# An antibody interface with a clostridial MoaD/ThiS family protein

This site on a MoaD/ThiS family protein from Clostridia poses a mixed chemical problem. Exposed hydrophobic side chains lie beside a glycine-rich C-terminal tail that offers little but backbone, so a binder meets nonpolar surface and bare peptide groups side by side.

The binder is an antibody Fv, and each candidate is compared with the baseline, the best design so far. All structures and binding effects described here are computed predictions, not laboratory measurements.

Target sequence: MITVKLHTALKRYYPHGDGSLQIQYKEGLTVKKILEQLNLNNGAVGLVLINGKIASGEIQLMRGDCVELFPIFGGG

Starting Fv: VH: QITLKESGPTLVKPTQTLTLTCTVSGFSDTIHMDHWIRQPPGKALEWLGVILYQDRKAYNAAFMSRLTITKDNSKNQVVLTMNNMDPVDTATYYCARNTFYHAGLDYWGQGTLVTVSS VL: DIQMTQSPSSLSASVGDRVTITCKASQDIDDFLAWYQQKPGKAPKLLIYDAESRETGVPDRFSGSGYGTDFTFTISSLQPEDIATYFCQQDDRGILTFGQGTKLEIK

Computed backbone of the complex, before any changes:
């Protein structure tokens, strides 16, 4: 499983719960593919963290990774 | 803990360019954004702009024609440049910082008063 | 631009009083609103972020509430050291707007 956390204004896209989602891990999974699956590939996401570190959308994920998604300037 | 400090000239003549530097001291591993904000004497705060990276910044539309914000990570500095200063631009100028996790400005510099007069 | 309308502009109250200040946004800003205290000659100090969350080290007599367009800041029992100007700030995708402030005095 991959944990995906939507922060600040991104939480309105998935408003139930605390903005946290569980995505099934698959070999070859990337943040770009997660954004496509969540319909967030429209420019709303401006910063991505993987396990607390800035990451590109092309990095392959590992089982148990935590992905945090932020709007372009964070905040509101 | 981090601290912010504004530095630069305190007196500028009309039409001149103002350059202010915000120096950040201390350590934080939190991802953050830096803002420039000013306060004319006795008036409300005015937001000027924000920078995350050199290619990710935004300006108040009222000032964007004469305003540039740059960031030098090697020196831990954020620089405001404002062209064609006018007496109405007399204000205390602040740099401030917030985290990506909420909208509040957690850290503020002490401010520097810039007077624009002949 | 989003406009923030703050009221009252000034307020006089006694020590121990409950003080209420309001901000109204010109459009829906969810809970992306902060409250600040500013004393003369000093930089603003963050008290409340995200409408209701108290910043670390801020006494619990300070609180905020609201969602959407109408927001309230409350001091439950006014103390002498609370003399200051208080103002709100909204954040719309990194673009900030500040209320004009409420000058709080103690009688």
């Amino acid at each position: 499983m991959i944990t995906v956390k939507l922060h600040t204004a991104l939480k309105r896209y998935y408003p139930h719960g605390d903005g946290s989602l569980q995505i099934q891990y698959k070999e070859g999974l990337t943040v770009k593919k997660i954004l496509e699956q969540l319909n967030l590939n429209n420019g709303a996401v401006g910063l991505v963290l993987i396990n607390g570190k800035i990451a590109s959308g092309e990095i392959q994920l590992m089982r148990g990774d935590c992905v945090e998604l932020f709007p372009i300037f964070g905040g509101g | 803990q981090i601290t912010l400090k504004e530095s630069g000239p305190t007196l500028v003549k009309p039409t001149q360019t103002l350059t202010l530097t915000c120096t950040v001291s201390g350590f934080s591993d939190t991802i953050h954004m830096d803002h420039w904000i000013r306060q004319p004497p006795g008036k409300a705060l005015e937001w000027l702009g924000v920078i995350l990276y050199q290619d990710r910044k935004a300006y108040n539309a009222a000032f964007m024609s004469r305003l540039t914000i740059t960031k030098d990570n090697s020196k831990n500095q954020v620089v405001l440049t404002m062209n064609n200063m006018d007496p109405v631009d007399t204000a205390t100028y602040y740099c401030a910082r917030n985290t990506f996790y909420h909208a509040g400005l957690d850290y503020w510099g002490q401010g520097t008063l810039v007077t624009v007069s002949s | 631009d989003i406009q923030m309308t703050q009221s009252p502009s000034s307020l006089s109250a006694s020590v121990g009083d409950r003080v209420t200040i309001t901000c109204k946004a010109s459009q829906d800003i969810d809970d992306f609103l902060a409250w600040y205290q500013q004393k003369p000659g000093k930089a603003p100090k963050l008290l409340i972020y995200d409408a209701e969350s108290r910043e670390t080290g801020v006494p619990d007599r300070f609180s905020g509430s609201g969602y959407g367009t109408d927001f309230t800041f409350t001091i439950s029992s006014l103390q002498p050291e609370d003399i200051a100007t208080y103002f709100c700030q909204q954040d719309d995708r990194g673009i900030l707007t500040f209320g004009q402030g409420t000058k709080l005095e103690i009688k």

Binder residues are marked HC (heavy chain) or LC (light chain), and unmarked residues belong to the target. Numbering is sequential along each chain and follows no antibody scheme.

## The hydrophobic patch and the base of the tail

Candidate 1 makes three HC edits: M to N at position 33, L to N at position 52 and F to Y at position 100. HC M33 rests on F73, and HC L52 grazes I72. HC F100 lies against L47, F70, F73 and G74, with a main-chain hydrogen bond to G75.

The candidate is predicted to bind better and becomes the baseline. HC N33 hydrogen-bonds to the backbone of F73, and HC N52 and HC Y100 to that of I72, while HC R56 gives up its bonds to G46 and I72. Pairing with exposed peptide groups while still covering F73 probably helps, though no single edit can be credited.

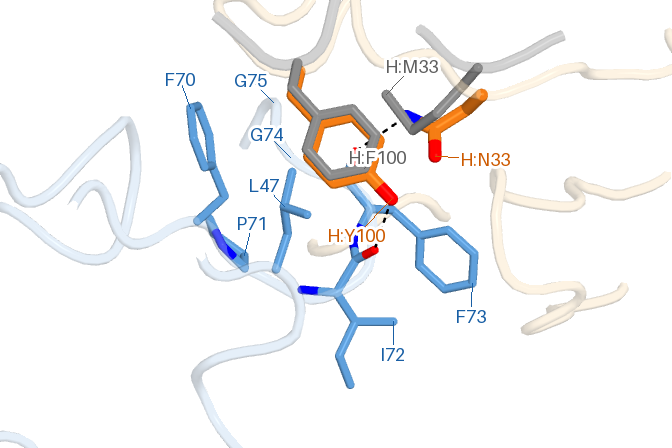
HC F to Y at position 100 and M to N at position 33 are shown near L47 and F70 to G75, with old side chains gray, new ones orange and target residues blue. The close-ups each come from a single predicted structure, whose polar contacts are dashed; the discussion ignores those that don't recur across predictions.

Candidate 2 changes HC I to L at position 51, HC Y to T at position 100 and LC F to A at position 32. HC I51 has no stable contact, HC Y100 spans the patch around L47 and F70, and LC F32 covers T8, A9 and G76. The predicted effect is strongly negative. No reliable binding geometry emerges, plausibly because both aromatic rings are gone.

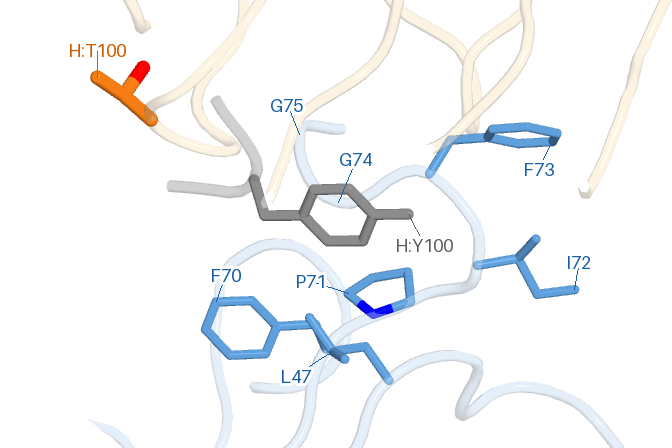
HC Y to T at position 100 is overlaid on the baseline pose near L47, F70 and F73.

In candidate 3, the HC edits are N to F at position 52 and R to F at position 56. HC N52 bonds to the I72 backbone, HC R56 leans on I72, and both touch F73. This pair underperforms badly in silico and cannot be placed with confidence. The rings may crowd F73, and phenylalanine cannot replace the asparagine's hydrogen bond.

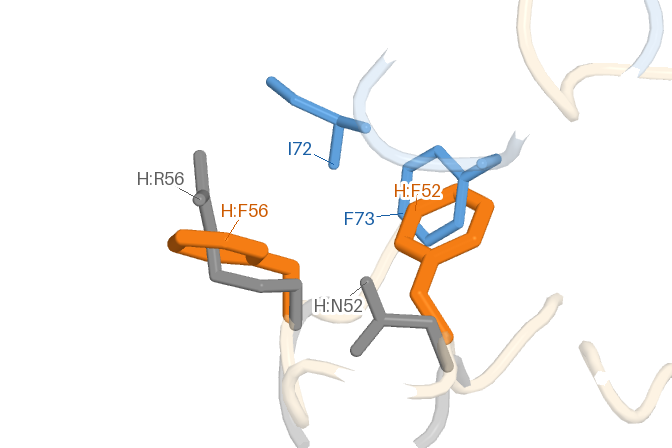
HC N to F at position 52 and R to F at position 56 are overlaid on the baseline pose beside I72 and F73.

Candidate 4 edits HC N to W at position 33, HC R to M at position 56 and HC H to M at position 102. The old residues respectively bond to the F73 backbone, contact I72 and F73, and brush T8 and G75. It is predicted to bind far worse. Its pose is uncertain, but tryptophan may be too bulky beside the tail.

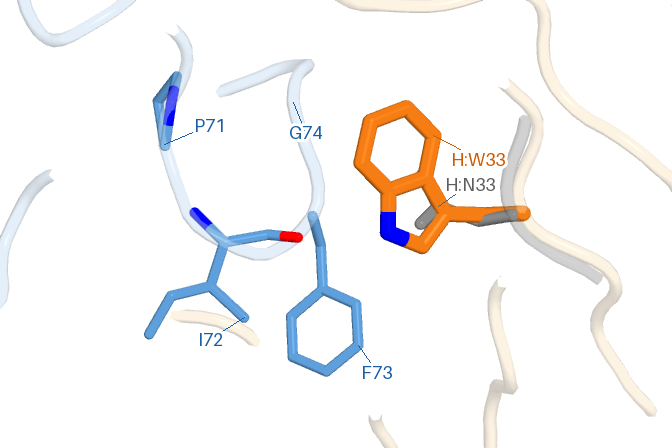
HC N to W at position 33 is superimposed on the baseline pose near P71 to G74.

Candidate 5 combines HC Y to F at position 100 with LC D to V at position 91. The old side chains hydrogen-bond to the backbones of I72 and G76, respectively. Predicted binding is essentially unchanged, and the baseline stays. Both bonds disappear, but HC F100 keeps the ring's packing and LC V91 still meets G76, suggesting that neither bond is indispensable.

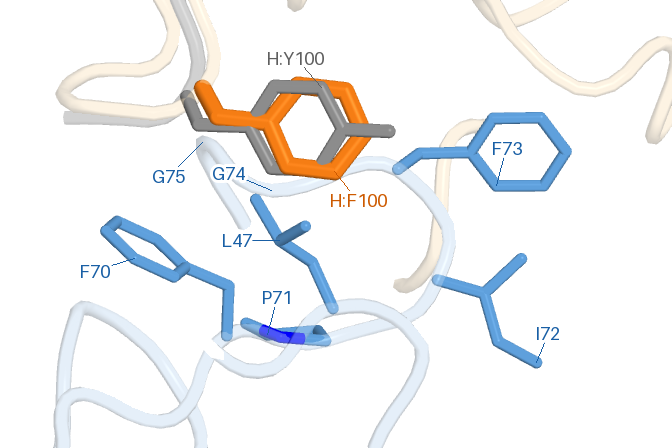
HC Y to F at position 100 is shown with L47, F70, I72 and F73.

## The tail and the neighboring helix

Candidate 6 changes HC N to I at position 52, where the asparagine bonds to I72 and touches F73, and LC D to Y at position 92, where the aspartate only skims G76. The predicted effect is large and negative. With no dependable pose, either the missing amide or the added bulk near the tail's end could be responsible.

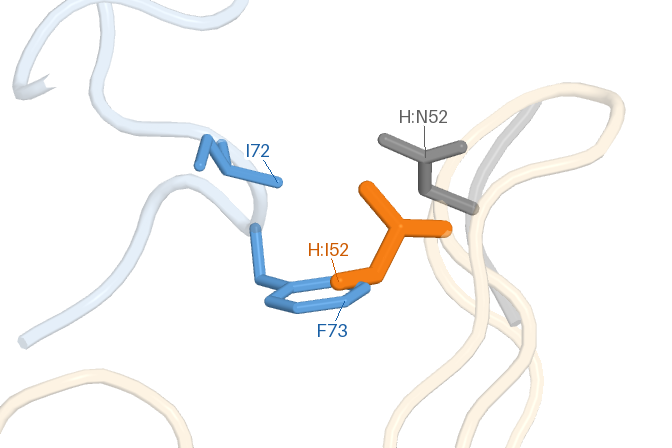
HC N to I at position 52 is overlaid on the baseline pose beside I72 and F73.

Candidate 7 carries HC Y to V at position 100, LC D to Y at position 30 and LC D to K at position 92. HC Y100 covers the hydrophobic patch, LC D30 forms a salt bridge with the helix residue R12, and LC D92 lies at the edge of G76. It underperforms severely in silico and has no well-defined pose. Losing both the ring and the charge pair is a plausible cause.

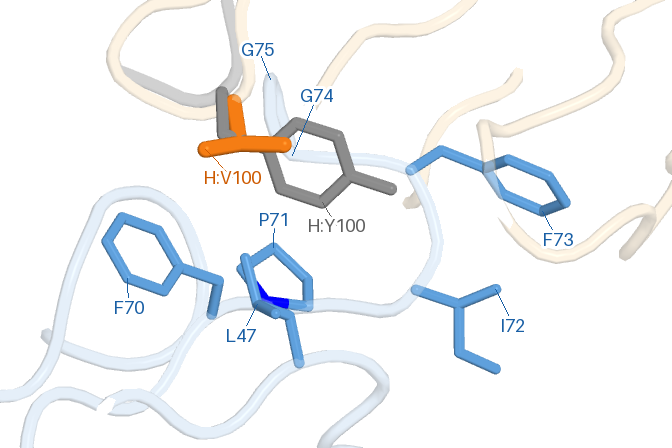
HC Y to V at position 100 appears with L47, F70 and F73.

Candidate 8 changes HC Y to T at position 100, on the same patch, along with LC D to E at position 28 and LC G to A at position 94. The old LC residues make only glancing contact with R12 and F73, respectively. This combination is predicted to bind much worse. Its contacts are unresolved, but as in candidates 2 and 7, a small branched residue seems a poor substitute for the ring.

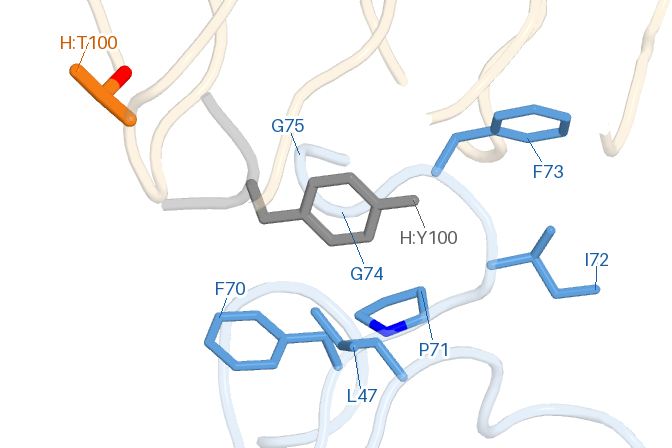
HC Y to T at position 100 is superimposed on the baseline pose near L47 and F70 to G75.

Candidate 9 makes the edits HC I to L at position 31, HC Y to V at position 101 and LC F to S at position 32. HC I31 contacts L47 and I54, HC Y101 sits against H7 and F70, and LC F32 covers T8, A9 and G76. The predicted effect is sharply negative. No trustworthy pose results, perhaps because so much flanking aromatic surface is removed.

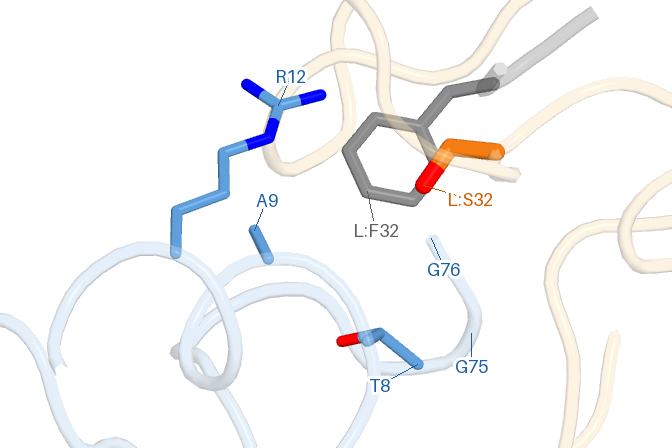
LC F to S at position 32 is shown with T8, A9, R12, G75 and G76.

## The surroundings of F73 and F70

Candidate 10 changes HC N to Y at position 33, HC A to V at position 103 and LC D to K at position 28. HC N33 bonds to the F73 backbone, HC A103 brushes G75 and G76, and LC D28 grazes R12. The candidate underperforms in silico. HC Y33 bonds to the P71 backbone instead and contacts I72 to G74, while HC Y100 loses its L47 contact and I72 bond. The new ring appears to disturb its neighbor.

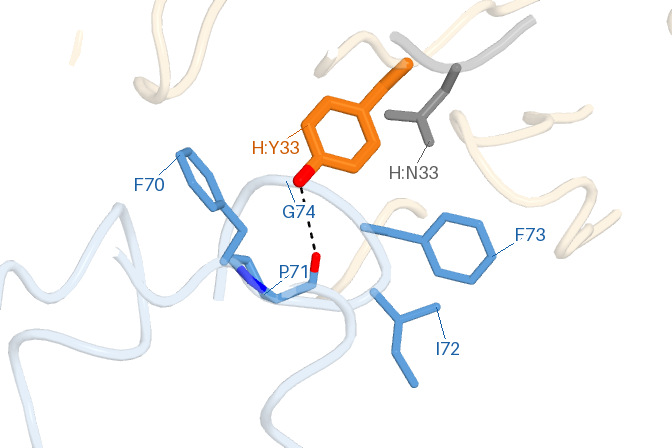
HC N to Y at position 33 is shown beside F70 to G74.

Candidate 11 pairs HC R to E at position 56 with HC A to L at position 58. Both old residues touch F73, and the arginine also reaches I72. It outperforms the baseline in silico, and both edits are carried forward. HC E56 and HC L58 each contact F73. Leucine may bury that ring more fully, although the contacts alone do not explain the gain.

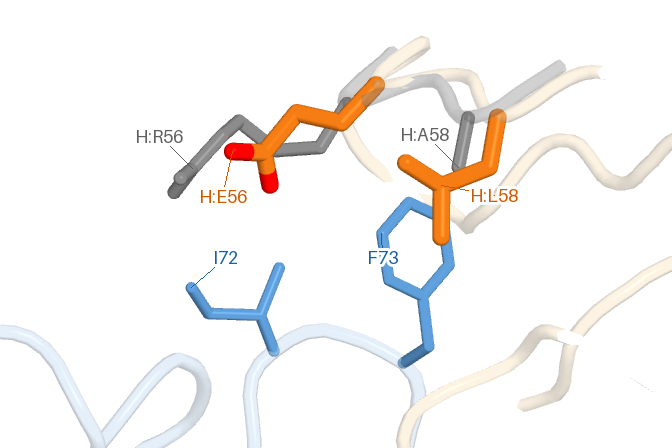
HC R to E at position 56 and A to L at position 58 appear beside I72 and F73.

Candidate 12 has three HC edits: L to A at position 58, Y to F at position 100 and Y to K at position 101. HC L58 touches F73, HC Y100 spans the patch, and HC Y101 meets H7 and F70. It is predicted to bind far worse, with no reliable pose. Earlier designs hold a pose with HC A58 and HC F100, so suspicion falls on the lysine, though it is not tested alone.

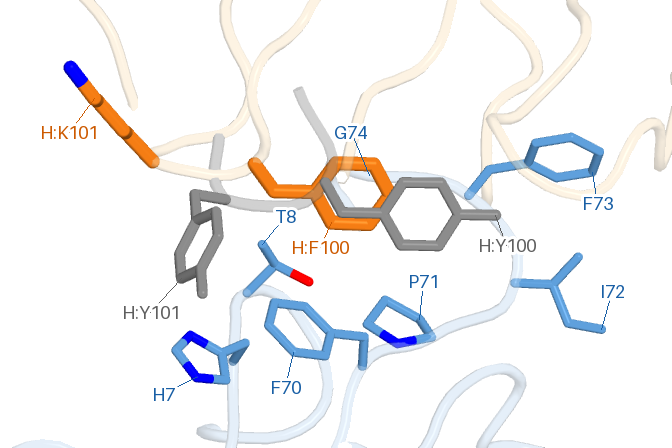
HC Y to F at position 100 and Y to K at position 101 are shown with H7, T8 and F70 to G74.

Candidate 13 changes HC Y to F at position 100, whose hydroxyl bonds to I72, and LC D to A at position 31, which has no persistent contact. The predicted effect is negative. The ring's packing survives, but the I72 bond is lost, as is one from HC Y53 to G46. Given candidate 5, either the hydroxyl's value depends on context or the LC edit acts indirectly.

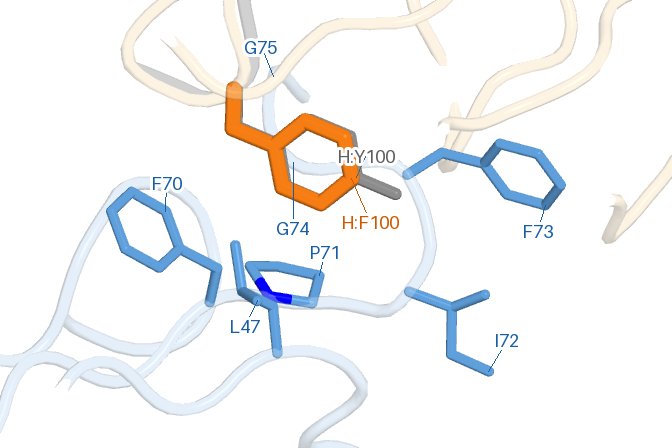
HC Y to F at position 100 appears with L47 and F70 to G75.

## The strand surface and the terminal glycines

Candidate 14 introduces HC Y to W at position 53, HC Y to D at position 100 and LC D to E at position 30. HC Y53 bonds to the G46 backbone and touches L47 and I54, HC Y100 covers the patch, and LC D30 pairs with R12. In silico, it underperforms by a wide margin. HC W53 keeps the packing without the bond and LC E30 keeps the salt bridge, but HC D100 makes no lasting contact. A short carboxylate probably suits this nonpolar surface poorly.

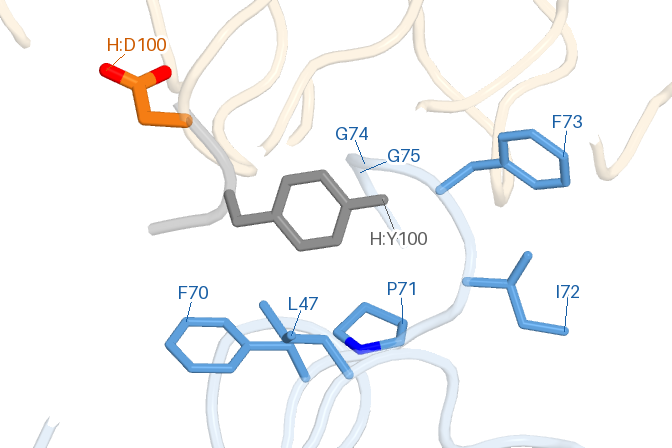
HC Y to D at position 100 is shown with L47, F70, I72 and F73.

Candidate 15 changes HC H to Y at position 32, HC A to V at position 103 and LC R to G at position 93. HC H32 has no stable contact, HC A103 skims G75 and G76, and LC R93 shares a main-chain hydrogen bond with G76.

The predicted effect is positive, and the edits are kept. HC V103 packs against G75, and LC G93 retains the G76 bond, which needs no side chain. HC Y101 gains a hydrogen bond to E68, while the bonds from HC Y100 to G75 and LC D91 to G76 lapse. A closer fit at the tail may contribute, but HC V103 also occurs in candidate 10, so it does not guarantee a gain.

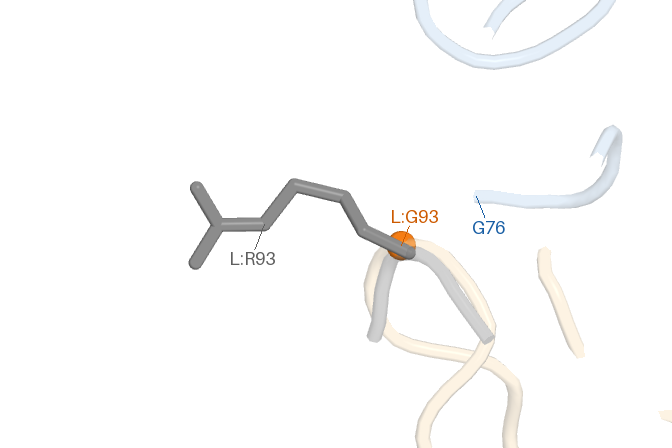
LC R to G at position 93 is shown beside G76.

## The whole interface

The best design is candidate 15, which also carries the edits of candidates 1 and 11. It has a confidently modelled interface and is predicted to bind far better than the starting Fv.

Final Fv: VH: QITLKESGPTLVKPTQTLTLTCTVSGFSDTIYNDHWIRQPPGKALEWLGVINYQDEKLYNAAFMSRLTITKDNSKNQVVLTMNNMDPVDTATYYCARNTYYHVGLDYWGQGTLVTVSS VL: DIQMTQSPSSLSASVGDRVTITCKASQDIDDFLAWYQQKPGKAPKLLIYDAESRETGVPDRFSGSGYGTDFTFTISSLQPEDIATYFCQQDDGGILTFGQGTKLEIK

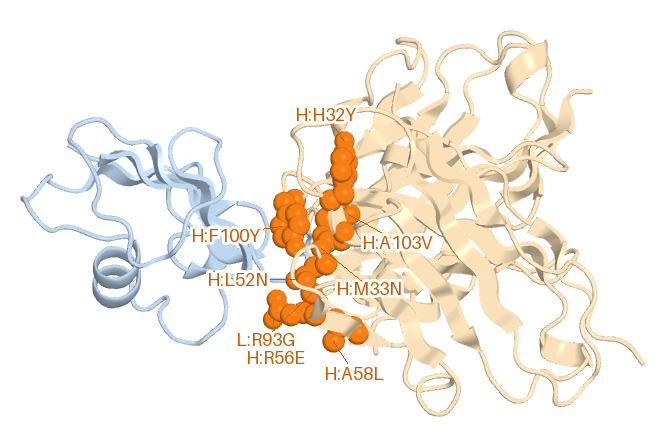
The final complex has the target in pale blue and the binder in pale orange, with side chains that differ from the start as orange spheres.

The predictions favor an aromatic ring at HC position 100 over L47, F70 and F73, with tyrosine the safer choice, flanked by HC Y101 and LC F32. They favor small amides at HC positions 33 and 52 to pair with the backbone of F73 and I72, and HC V50, HC E56 and HC L58 around the F73 ring. HC I31 and HC Y53 cover L47 and I54, an acid at LC position 30 complements R12, and HC V103 and the LC G93 backbone meet the terminal glycines.

Because the edits come in groups, these preferences remain inferences. The predictions argue against small or charged replacements for the rings at HC positions 100 and 101 and LC position 32, and against bulky hydrophobic residues in place of the asparagines at HC positions 33 and 52.